Client: My target is a nuclear transport factor 2 family protein from the FCB group of bacteria, and my binder is a nanobody.

Target: MPRFFLPSLILLMSVYVLPADAQTTAPSSAAQSTAETPDDAAGVEAAVEDYLLGLYDAAPERIERSVSRDLVKYGFWRSSPDADYRSSPMNYEQLYALAERWNMDNRQGIDEYSLREIVVYDVLDKTAVAKLTADWGIDYFQLEKIEGKWMIRHVIWQSAPLD

Starting nanobody: EVQLVESGGGLVQPGGSLRLSCAASGRTRFVKAMGWYRQAPGKGRELVAGISRGGKILGYADSVKGRFTISRDNAKNTLYLQMNSLRPEDTAVYYCAFEVSLFGGIDYVEYYYWGQGTLVTVSS

Folding the sequences together gives this model.
């Protein structure tokens, strides 16, 4: 079964944010009240990337700048197809500590082929939703914009499906 | 789920060659590493060769170094084992295995998918 194709529009915006010229074609500020700007979508993507690289690179300062102190995170994981899922709540402090140790000394074997798939589903002026697929599984995010900065507020995640 | 099907086994004379294939299907995007294992009659299952999802050779058993080559075709989602200069002691059922790394709370957890195996017999 083919997966939902990633929107070419989102991939195009992501690619334009990455080029060495840094300056993508920025949207006109004239329409701010009626549409999200490229800065908002880029900010959402940047927050999710900081979350990802906070864990991959053992860089908890990326968690500090992208994740709300009031984080609510809840996950489901299991060790085999025959095991029941276990639930695992996690607050900000626990996520910060996880970032320090999860891939310390690259014990998870992260490389250029590791999963780094970010999908931004919707971005409004104050809230957004996104998805990350990483080597540990799939994370769904709700983000909020606080004083001009996009911050992750809620995460529901699961380990890689085995069945 | 990941499903693995081995093929290419058979009867071969000493000094001969065989190429094993392992066709993978299903949800393979979380696979981190793949390998070939073998089990001779009355013995435990041993690792023969391993390769990372990016194509880095992880290692060979000492008994097969220089004779066996592991490789992967990412486009076909297929793992190969080229076996040259075969010896009677290479007689075994050969299994492919695909490793998924799981995050179990705060600890790393491994899970392996296994194929059904393909028999290799090396005899005169």
């Amino acid at each position: 079964m083919p997966r939902f194709f990633l929107p070419s529009l989102i991939l195009l915006m992501s690619v334009y944010v990455l080029p060495a010229d840094a300056q993508t074609t920025a949207p006109s500020s004239a329409a701010q009240s009626t549409a999200e700007t490229p800065d908002d979508a880029a900010g959402v993507e940047a927050a999710v990337e900081d979350y990802l690289l906070g864990l991959y690179d053992a860089a908890p300062e990326r968690i500090e700048r992208s994740v709300s102190r009031d984080l609510v995170k809840y996950g489901f994981w299991r060790s085999s197809p025959d095991a029941d899922y276990r639930s695992s709540p996690m607050n900000y402090e626990q996520l910060y500590a996880l970032a320090e140790r999860w891939n310390m000394d690259n014990r998870q074997g992260i490389d250029e082929y590791s999963l780094r798939e970010i999908v931004v589903y919707d971005v409004l002026d104050k809230t957004a939703v996104a998805k990350l697929t990483a080597d540990w599984g799939i994370d769904y995010f709700q983000l909020e914009k606080i004083e001009g900065k996009w911050m992750i507020r809620h995460v529901i995640w699961q380990s890689a499906p085995l069945d | 789920e990941v499903q693995l099907v081995e093929s290419g086994g058979g009867l071969v004379q000493p000094g001969g060659s065989l190429r094993l294939s392992c066709a993978a299907s299903g949800r393979t995007r979380f696979v981190k590493a793949m390998g070939w294992y073998r089990q001779a009659p009355g013995k435990g299952r041993e690792l023969v060769a391993g390769i990372s999802r990016g194509g880095k050779i992880l290692g060979y058993a000492d008994s097969v170094k220089g004779r066996f080559t592991i490789s992967r075709d990412n486009a076909k989602n297929t793992l190969y084992l080229q076996m040259n200069s075969l010896r009677p002691e290479d007689t075994a059922v050969y299994y492919c295995a695909f490793e998924v790394s799981l995050f179990g709370g705060i600890d790393y957890v491994e899970y392996y998918y296994w194929g059904q195996g393909t028999l290799v017999t090396v005899s005169s």

What does the site look like?

Consultant: It is mostly loops, including the target's Ser79 to Pro81, Tyr113 to Leu115, Ala134 to Gly137 and C-terminal tail. Strands supply Trp77, Glu117, Thr133 and Ile138, and helical residues include Leu98, Arg101 and Trp102. Numbering runs sequentially along each chain, with no antibody scheme. All the structures and outcomes here are computed predictions about the interface, not measurements.

Client: Taking the starting nanobody as the baseline, what does F30V in CDR1 do?

Consultant: It ranks far worse. The binder's Phe30 nestles among the target's Leu115, Thr133, Gly137, Ile138, Ala160 and Pro161, a largely nonpolar pocket. With valine, the nanobody cannot be placed reliably. Valine is hydrophobic too, but probably too short to fill the space of a ring.

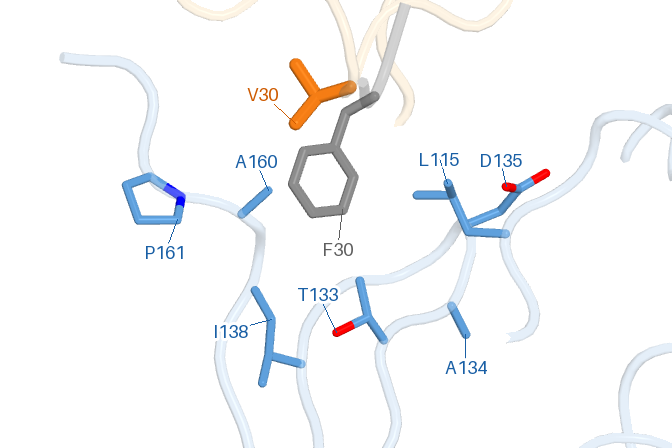
F30V, with the old side chain gray, the new one orange and target residues in blue, including Leu115, Ile138 and Pro161. The close-ups each come from a single predicted structure, whose polar contacts are dashed; the text follows the consensus of the predictions, so the two can differ.

Client: What about F30R?

Consultant: That is a large predicted loss, with no dependable model of the complex. Arginine has length, but it presumably brings a charge that is costly to bury where the phenyl ring sat. Phe30 stays.

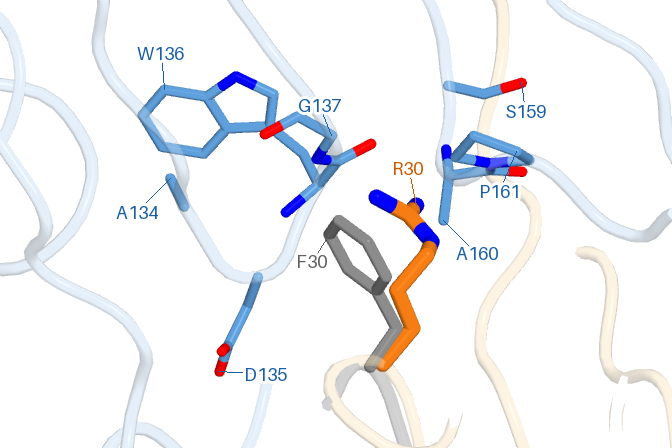
F30R laid onto the baseline pose, near the target's Asp135, Trp136 and Pro161.

Client: How does S101P in CDR3 fare?

Consultant: It ranks better and becomes the baseline. Serine and proline both only graze the target's Asp135, but the nanobody shifts. Its Lys32 now meets the target's Gly109, Ala33 meets Phe4, and Tyr37 hydrogen-bonds to the backbone of Pro2. Meanwhile the binder's Arg27 loses its bond to the target's Asp163, and Phe103 leaves Leu98 and Trp157. Proline restricts the backbone, so the benefit may come indirectly through loop shape.

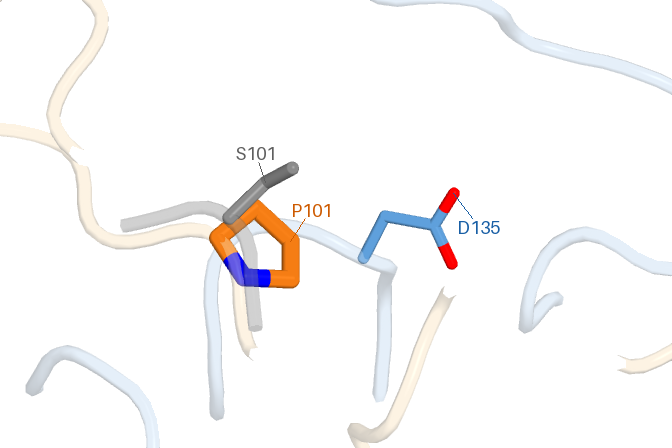
S101P beside the target's Asp135.

Client: And I57D in CDR2?

Consultant: The variant scores below the baseline. The binder's Ile57 has no lasting contact, whereas aspartate puts a negative charge near the target's Asp111, and the two likely repel. The binder's Lys56 gains a salt bridge to the target's Glu112, but the contacts just acquired with Gly109, Phe4 and Pro2 disappear.

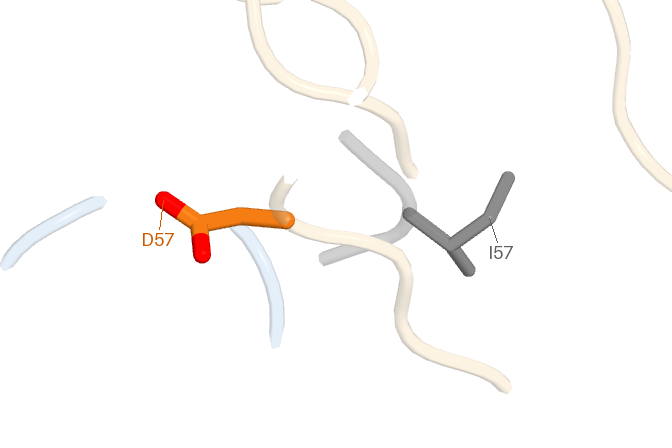
I57D, with no target residue close enough to be drawn.

Client: What happens with F30S?

Consultant: It is predicted to be strongly deleterious, and the nanobody's position becomes uncertain. Serine is small and polar, so it would offer neither the bulk nor the greasy surface that Phe30 presents to the target's Leu115 and Ile138.

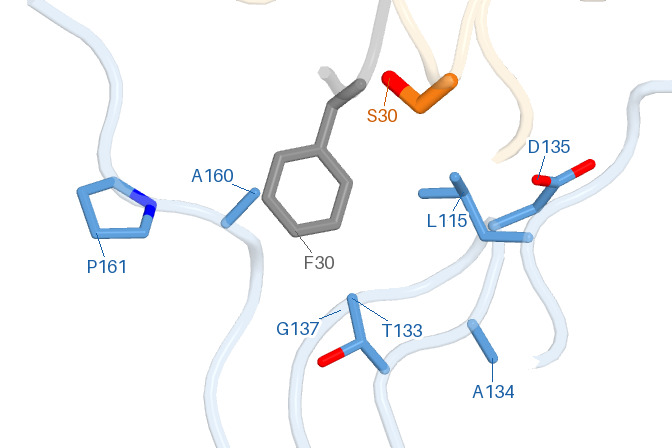
F30S among the target's Leu115, Thr133, Ala160 and Pro161.

Client: Suppose F30I, G54R and E99Q go in together.

Consultant: The combination ranks far worse and yields no trustworthy pose. In the baseline, the binder's Gly54 only brushes the target's Tyr113, and Glu99 brushes Arg3 and Phe4. Losing the Phe30 ring is the obvious suspect, given the single swaps there, but this variant cannot separate the three effects.

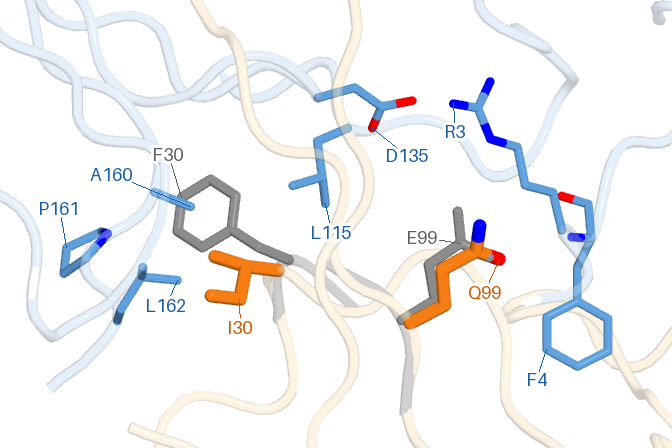
F30I and E99Q laid onto the baseline pose, with the target's Arg3, Phe4, Leu115 and Pro161.

Client: What does Y111L do in CDR3?

Consultant: It scores far below the baseline. The binder's Tyr111 lies against the target's Ser80 and Pro81, and with leucine no convincing arrangement emerges. Aromatic rings stack well on proline, so I infer that a flat face matters here and a branched chain substitutes poorly.

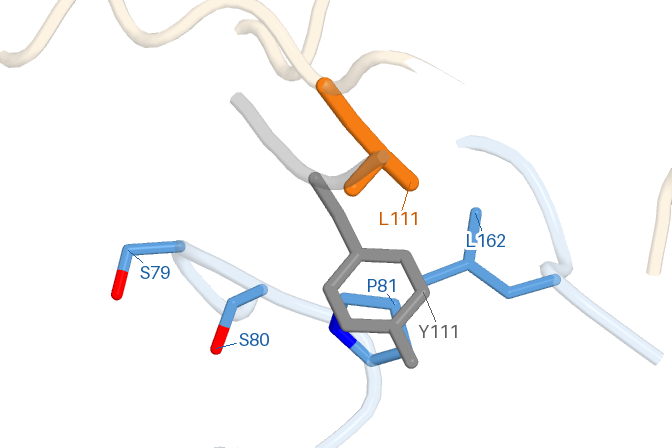
Y111L near the target's Ser79, Ser80, Pro81 and Leu162.

Client: How about R27T in CDR1?

Consultant: That is a predicted loss. The binder's long Arg27 rests on the target's Pro161, while threonine makes no persistent contact. The binder's Ala33 and Tyr37 also let go of the target's Phe4, and Tyr37 loses its bond to Pro2. The cost could lie in those distant changes as much as at the swap itself.

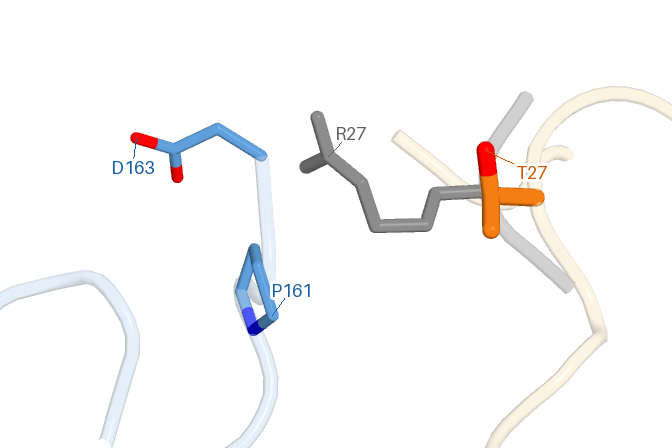
R27T beside the target's Pro161 and Asp163.

Client: And F103Y in CDR3?

Consultant: This swap is predicted to be beneficial, and it joins S101P in the baseline. Tyrosine keeps phenylalanine's packing against the target's Trp102, Gln108, Asp135 and Trp136, and adds a hydrogen bond to Gln108. A ring with a polar tip plausibly suits this mix of aromatic and polar neighbors. The gain comes even though the binder's Lys32 and Ala33 part from the target's Gly109 and Phe4.

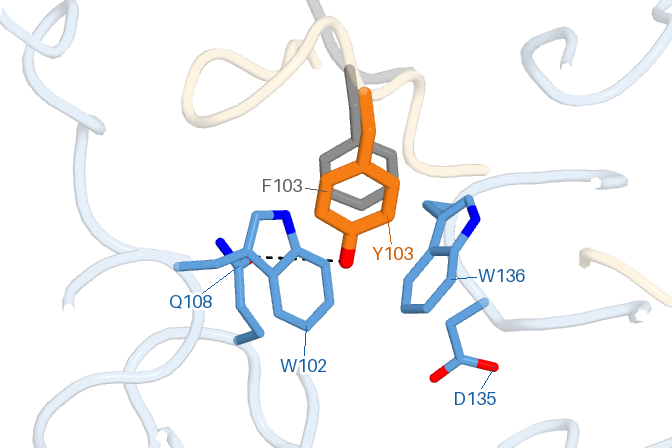
F103Y among the target's Trp102, Gln108, Asp135 and Trp136.

Client: What comes of I106F, in the same loop?

Consultant: It ranks worse. Isoleucine leans on the target's Arg101, whereas phenylalanine settles against Leu98 instead. The binder's Gly105 loses its backbone hydrogen bond to the target's Trp102, and Val109 comes away from Ser79. The bulkier ring seems to find its new partner at the expense of the surrounding loop's fit.

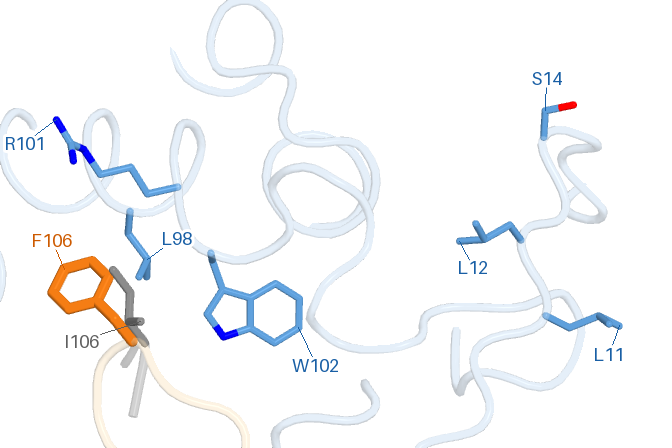
I106F near the target's Leu98, Arg101 and Trp102.

Client: What about Y108T, also in CDR3?

Consultant: It is predicted to be neutral, so the baseline stands. The binder's Tyr108 hardly reaches the target's Gln108, while threonine hydrogen-bonds to it. However, the binder's Glu110 and Trp114 lose touch with the target's Arg3 and Met1. These changes may cancel, or the new bond may be worth little more than one to water.

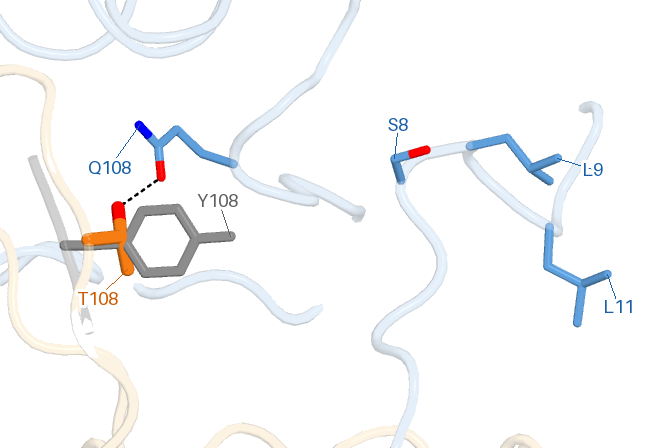
Y108T with the target's Gln108, Ser8, Leu9 and Leu11.

Client: And V100I?

Consultant: It scores level with the baseline and is not kept. Either side chain at this CDR3 position just skims the target's Ala160, so the extra carbon apparently finds nothing useful to fill.

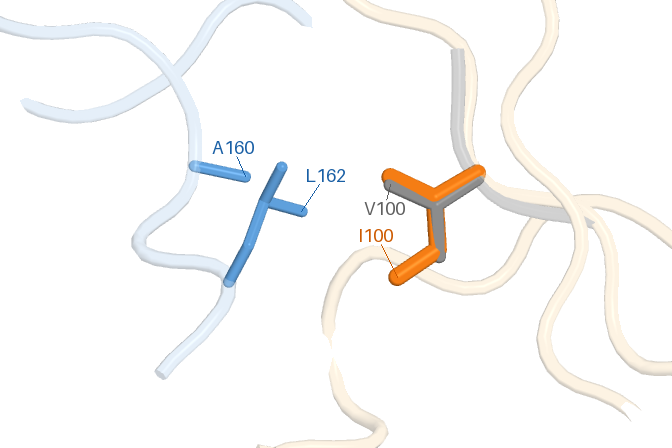
V100I near the target's Ala160 and Leu162.

Client: How do R27N, R53Q and G104Y fare as a set?

Consultant: Together they score above the baseline, and all three carry forward. In CDR1, Asn27 gives up arginine's contact with the target's Pro161. In CDR2, Gln53 still rests on the target's Tyr113 but lacks arginine's salt bridge to Asp135. In CDR3, Gly104 only skirted the target's Trp77 and Trp157, whereas Tyr104 packs against Trp77.

The backbones of the binder's Leu102 and Tyr103 now hydrogen-bond to that same Trp77. Its Lys32 trades a bond to the target's Gln108 backbone for contact with Asp135, while Val109 and Trp114 leave the target's Ser79 and Met1. The fit around Trp77 is an appealing explanation, but no single swap can take the credit. Evidently the two arginines are dispensable in this setting.

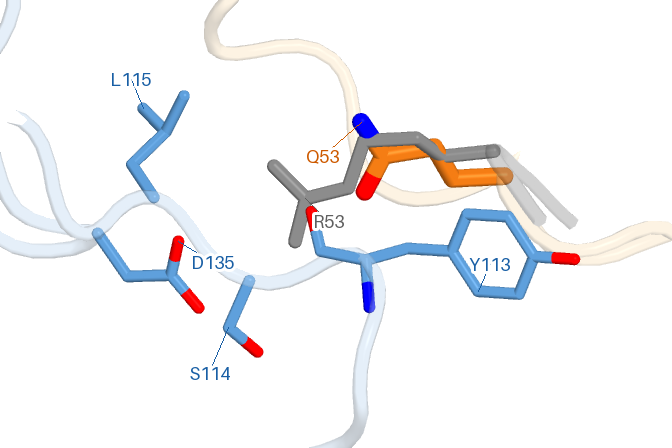
R53Q near the target's Tyr113, Ser114, Leu115 and Asp135.

Client: What does F30V do on this baseline?

Consultant: Again it is a large predicted loss. Phe30 occupies the same pocket, between the target's Leu115, Ile138 and Pro161, and valine again leaves the pose unresolved. The changes accumulated elsewhere do not appear to compensate for the ring.

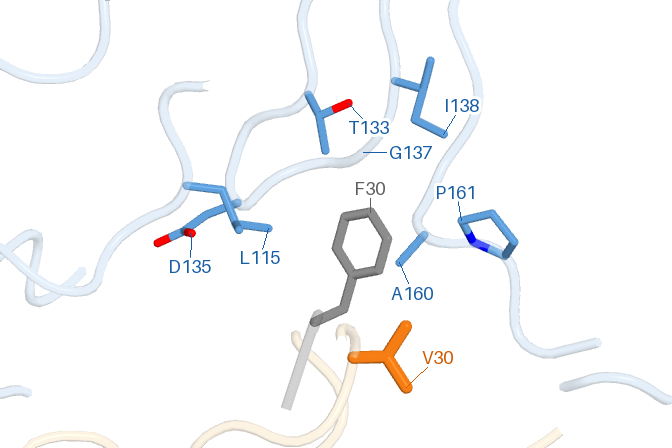
F30V laid onto the baseline pose, amid the target's Leu115, Thr133, Ile138 and Pro161.

Client: What about L102R, Y103R and G105S together in CDR3?

Consultant: That variant ranks far worse. The binder's Arg102 keeps leucine's contacts with the target's Ser79 and Leu162, adds packing on Trp77, and hydrogen-bonds to Ser159 and the backbones of Arg78 and Ala160. Arg103 bonds to the target's Gln108 but loses tyrosine's packing against Asp135 and Trp136. Ser105 retains glycine's backbone bond to the target's Trp102.

Elsewhere, the binder's Lys32 leaves the target's Asp135 for a salt bridge with Asp111, and Phe30 slips off Gly137. Burying two charges and losing aromatic packing may outweigh the added hydrogen bonds, though the blame cannot be assigned to one swap.

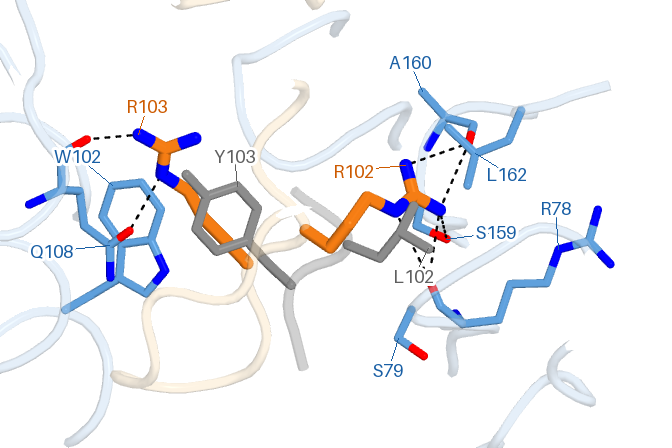
Y103R and L102R with the target's Arg78, Ser79, Trp102, Gln108 and Ser159.

Client: And the combination of S52H, P101T and G105Y?

Consultant: It ranks about even, leaving the baseline unchanged. In CDR2, Ser52 has no regular partner, while histidine bonds to the target's Asp111 and touches Tyr113. Thr101 grazes the target's Asp135 just as proline does. Tyr105 keeps the backbone bond to the target's Trp102 and reaches Met90.

The binder's Ile106 gains a backbone bond to the target's Arg107 and Val109 returns to Ser79, but Lys32 loses Asp135 and Tyr111 loses Leu162. Gains and losses may offset each other. In this company, at least, proline can be replaced without a net cost.

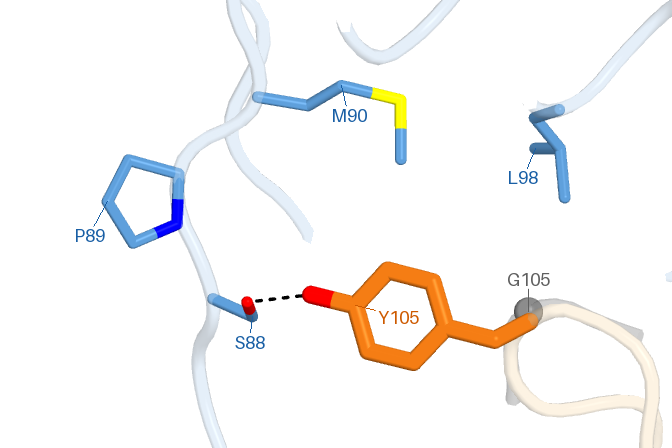
G105Y near the target's Ser88, Pro89, Met90 and Leu98.

Client: What does Y113R in CDR3 do?

Consultant: It is predicted to be highly deleterious. The binder's Tyr113 hydrogen-bonds to the backbone of the target's Leu162, and with arginine there is no credible placement. Arginine can donate hydrogen bonds too, so the rigid ring may matter for positioning the bond or supporting the loop.

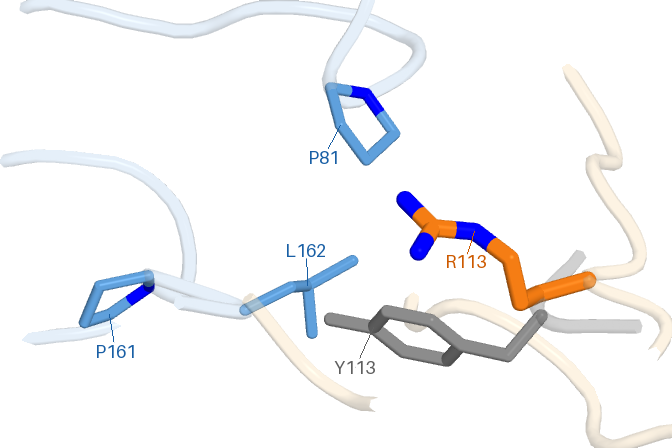
Y113R near the target's Pro81, Pro161 and Leu162.

Client: Which design comes out best overall?

Consultant: The one carrying R27N, R53Q, S101P, F103Y and G104Y. It ranks far better than the start, and its interface is predicted with confidence.

Its sequence: EVQLVESGGGLVQPGGSLRLSCAASGNTRFVKAMGWYRQAPGKGRELVAGISQGGKILGYADSVKGRFTISRDNAKNTLYLQMNSLRPEDTAVYYCAFEVPLYYGIDYVEYYYWGQGTLVTVSS

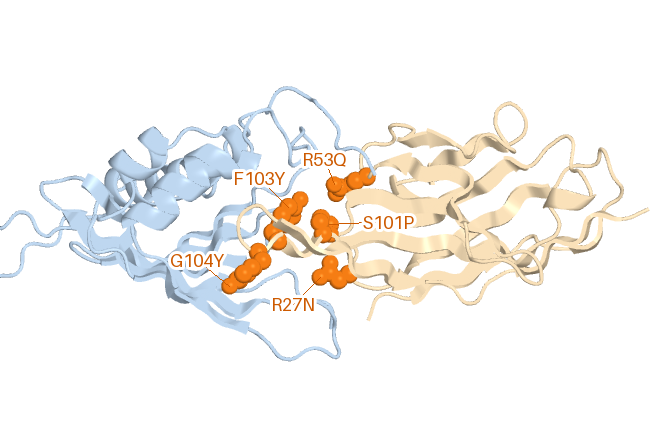
The whole final complex, with the target pale blue, the binder pale orange and side chains that differ from the start as orange spheres.

Client: So what does this target want from a binder?

Consultant: The predictions favor aromatic side chains at a few anchor positions. These are the binder's Phe30 in the pocket around the target's Leu115 and Ile138, Tyr111 against Pro81, and Tyr113 bonding to the backbone of Leu162. At binder position 103 they prefer tyrosine to phenylalanine, beside the target's Trp102 and Trp136.

They also favor a CDR3 that lies along the target's Trp77 and Trp102 with backbone hydrogen bonds. Proline at 101 and isoleucine at 106 suit that loop, and Tyr104 may help, though it appears only in a combination. In the best model, the binder's Arg29 and Lys32 add salt bridges to the target's Glu117 and Asp135. Binder positions 100 and 108 tolerate the swaps tried.

They argue against small or charged replacements for Phe30, leucine at 111, arginine at 113, phenylalanine at 106, threonine at 27 and an acid at 57 near the target's Asp111. The variant with arginines at 102 and 103 also warns against trading well-fitted rings and nonpolar packing for extra hydrogen bonds.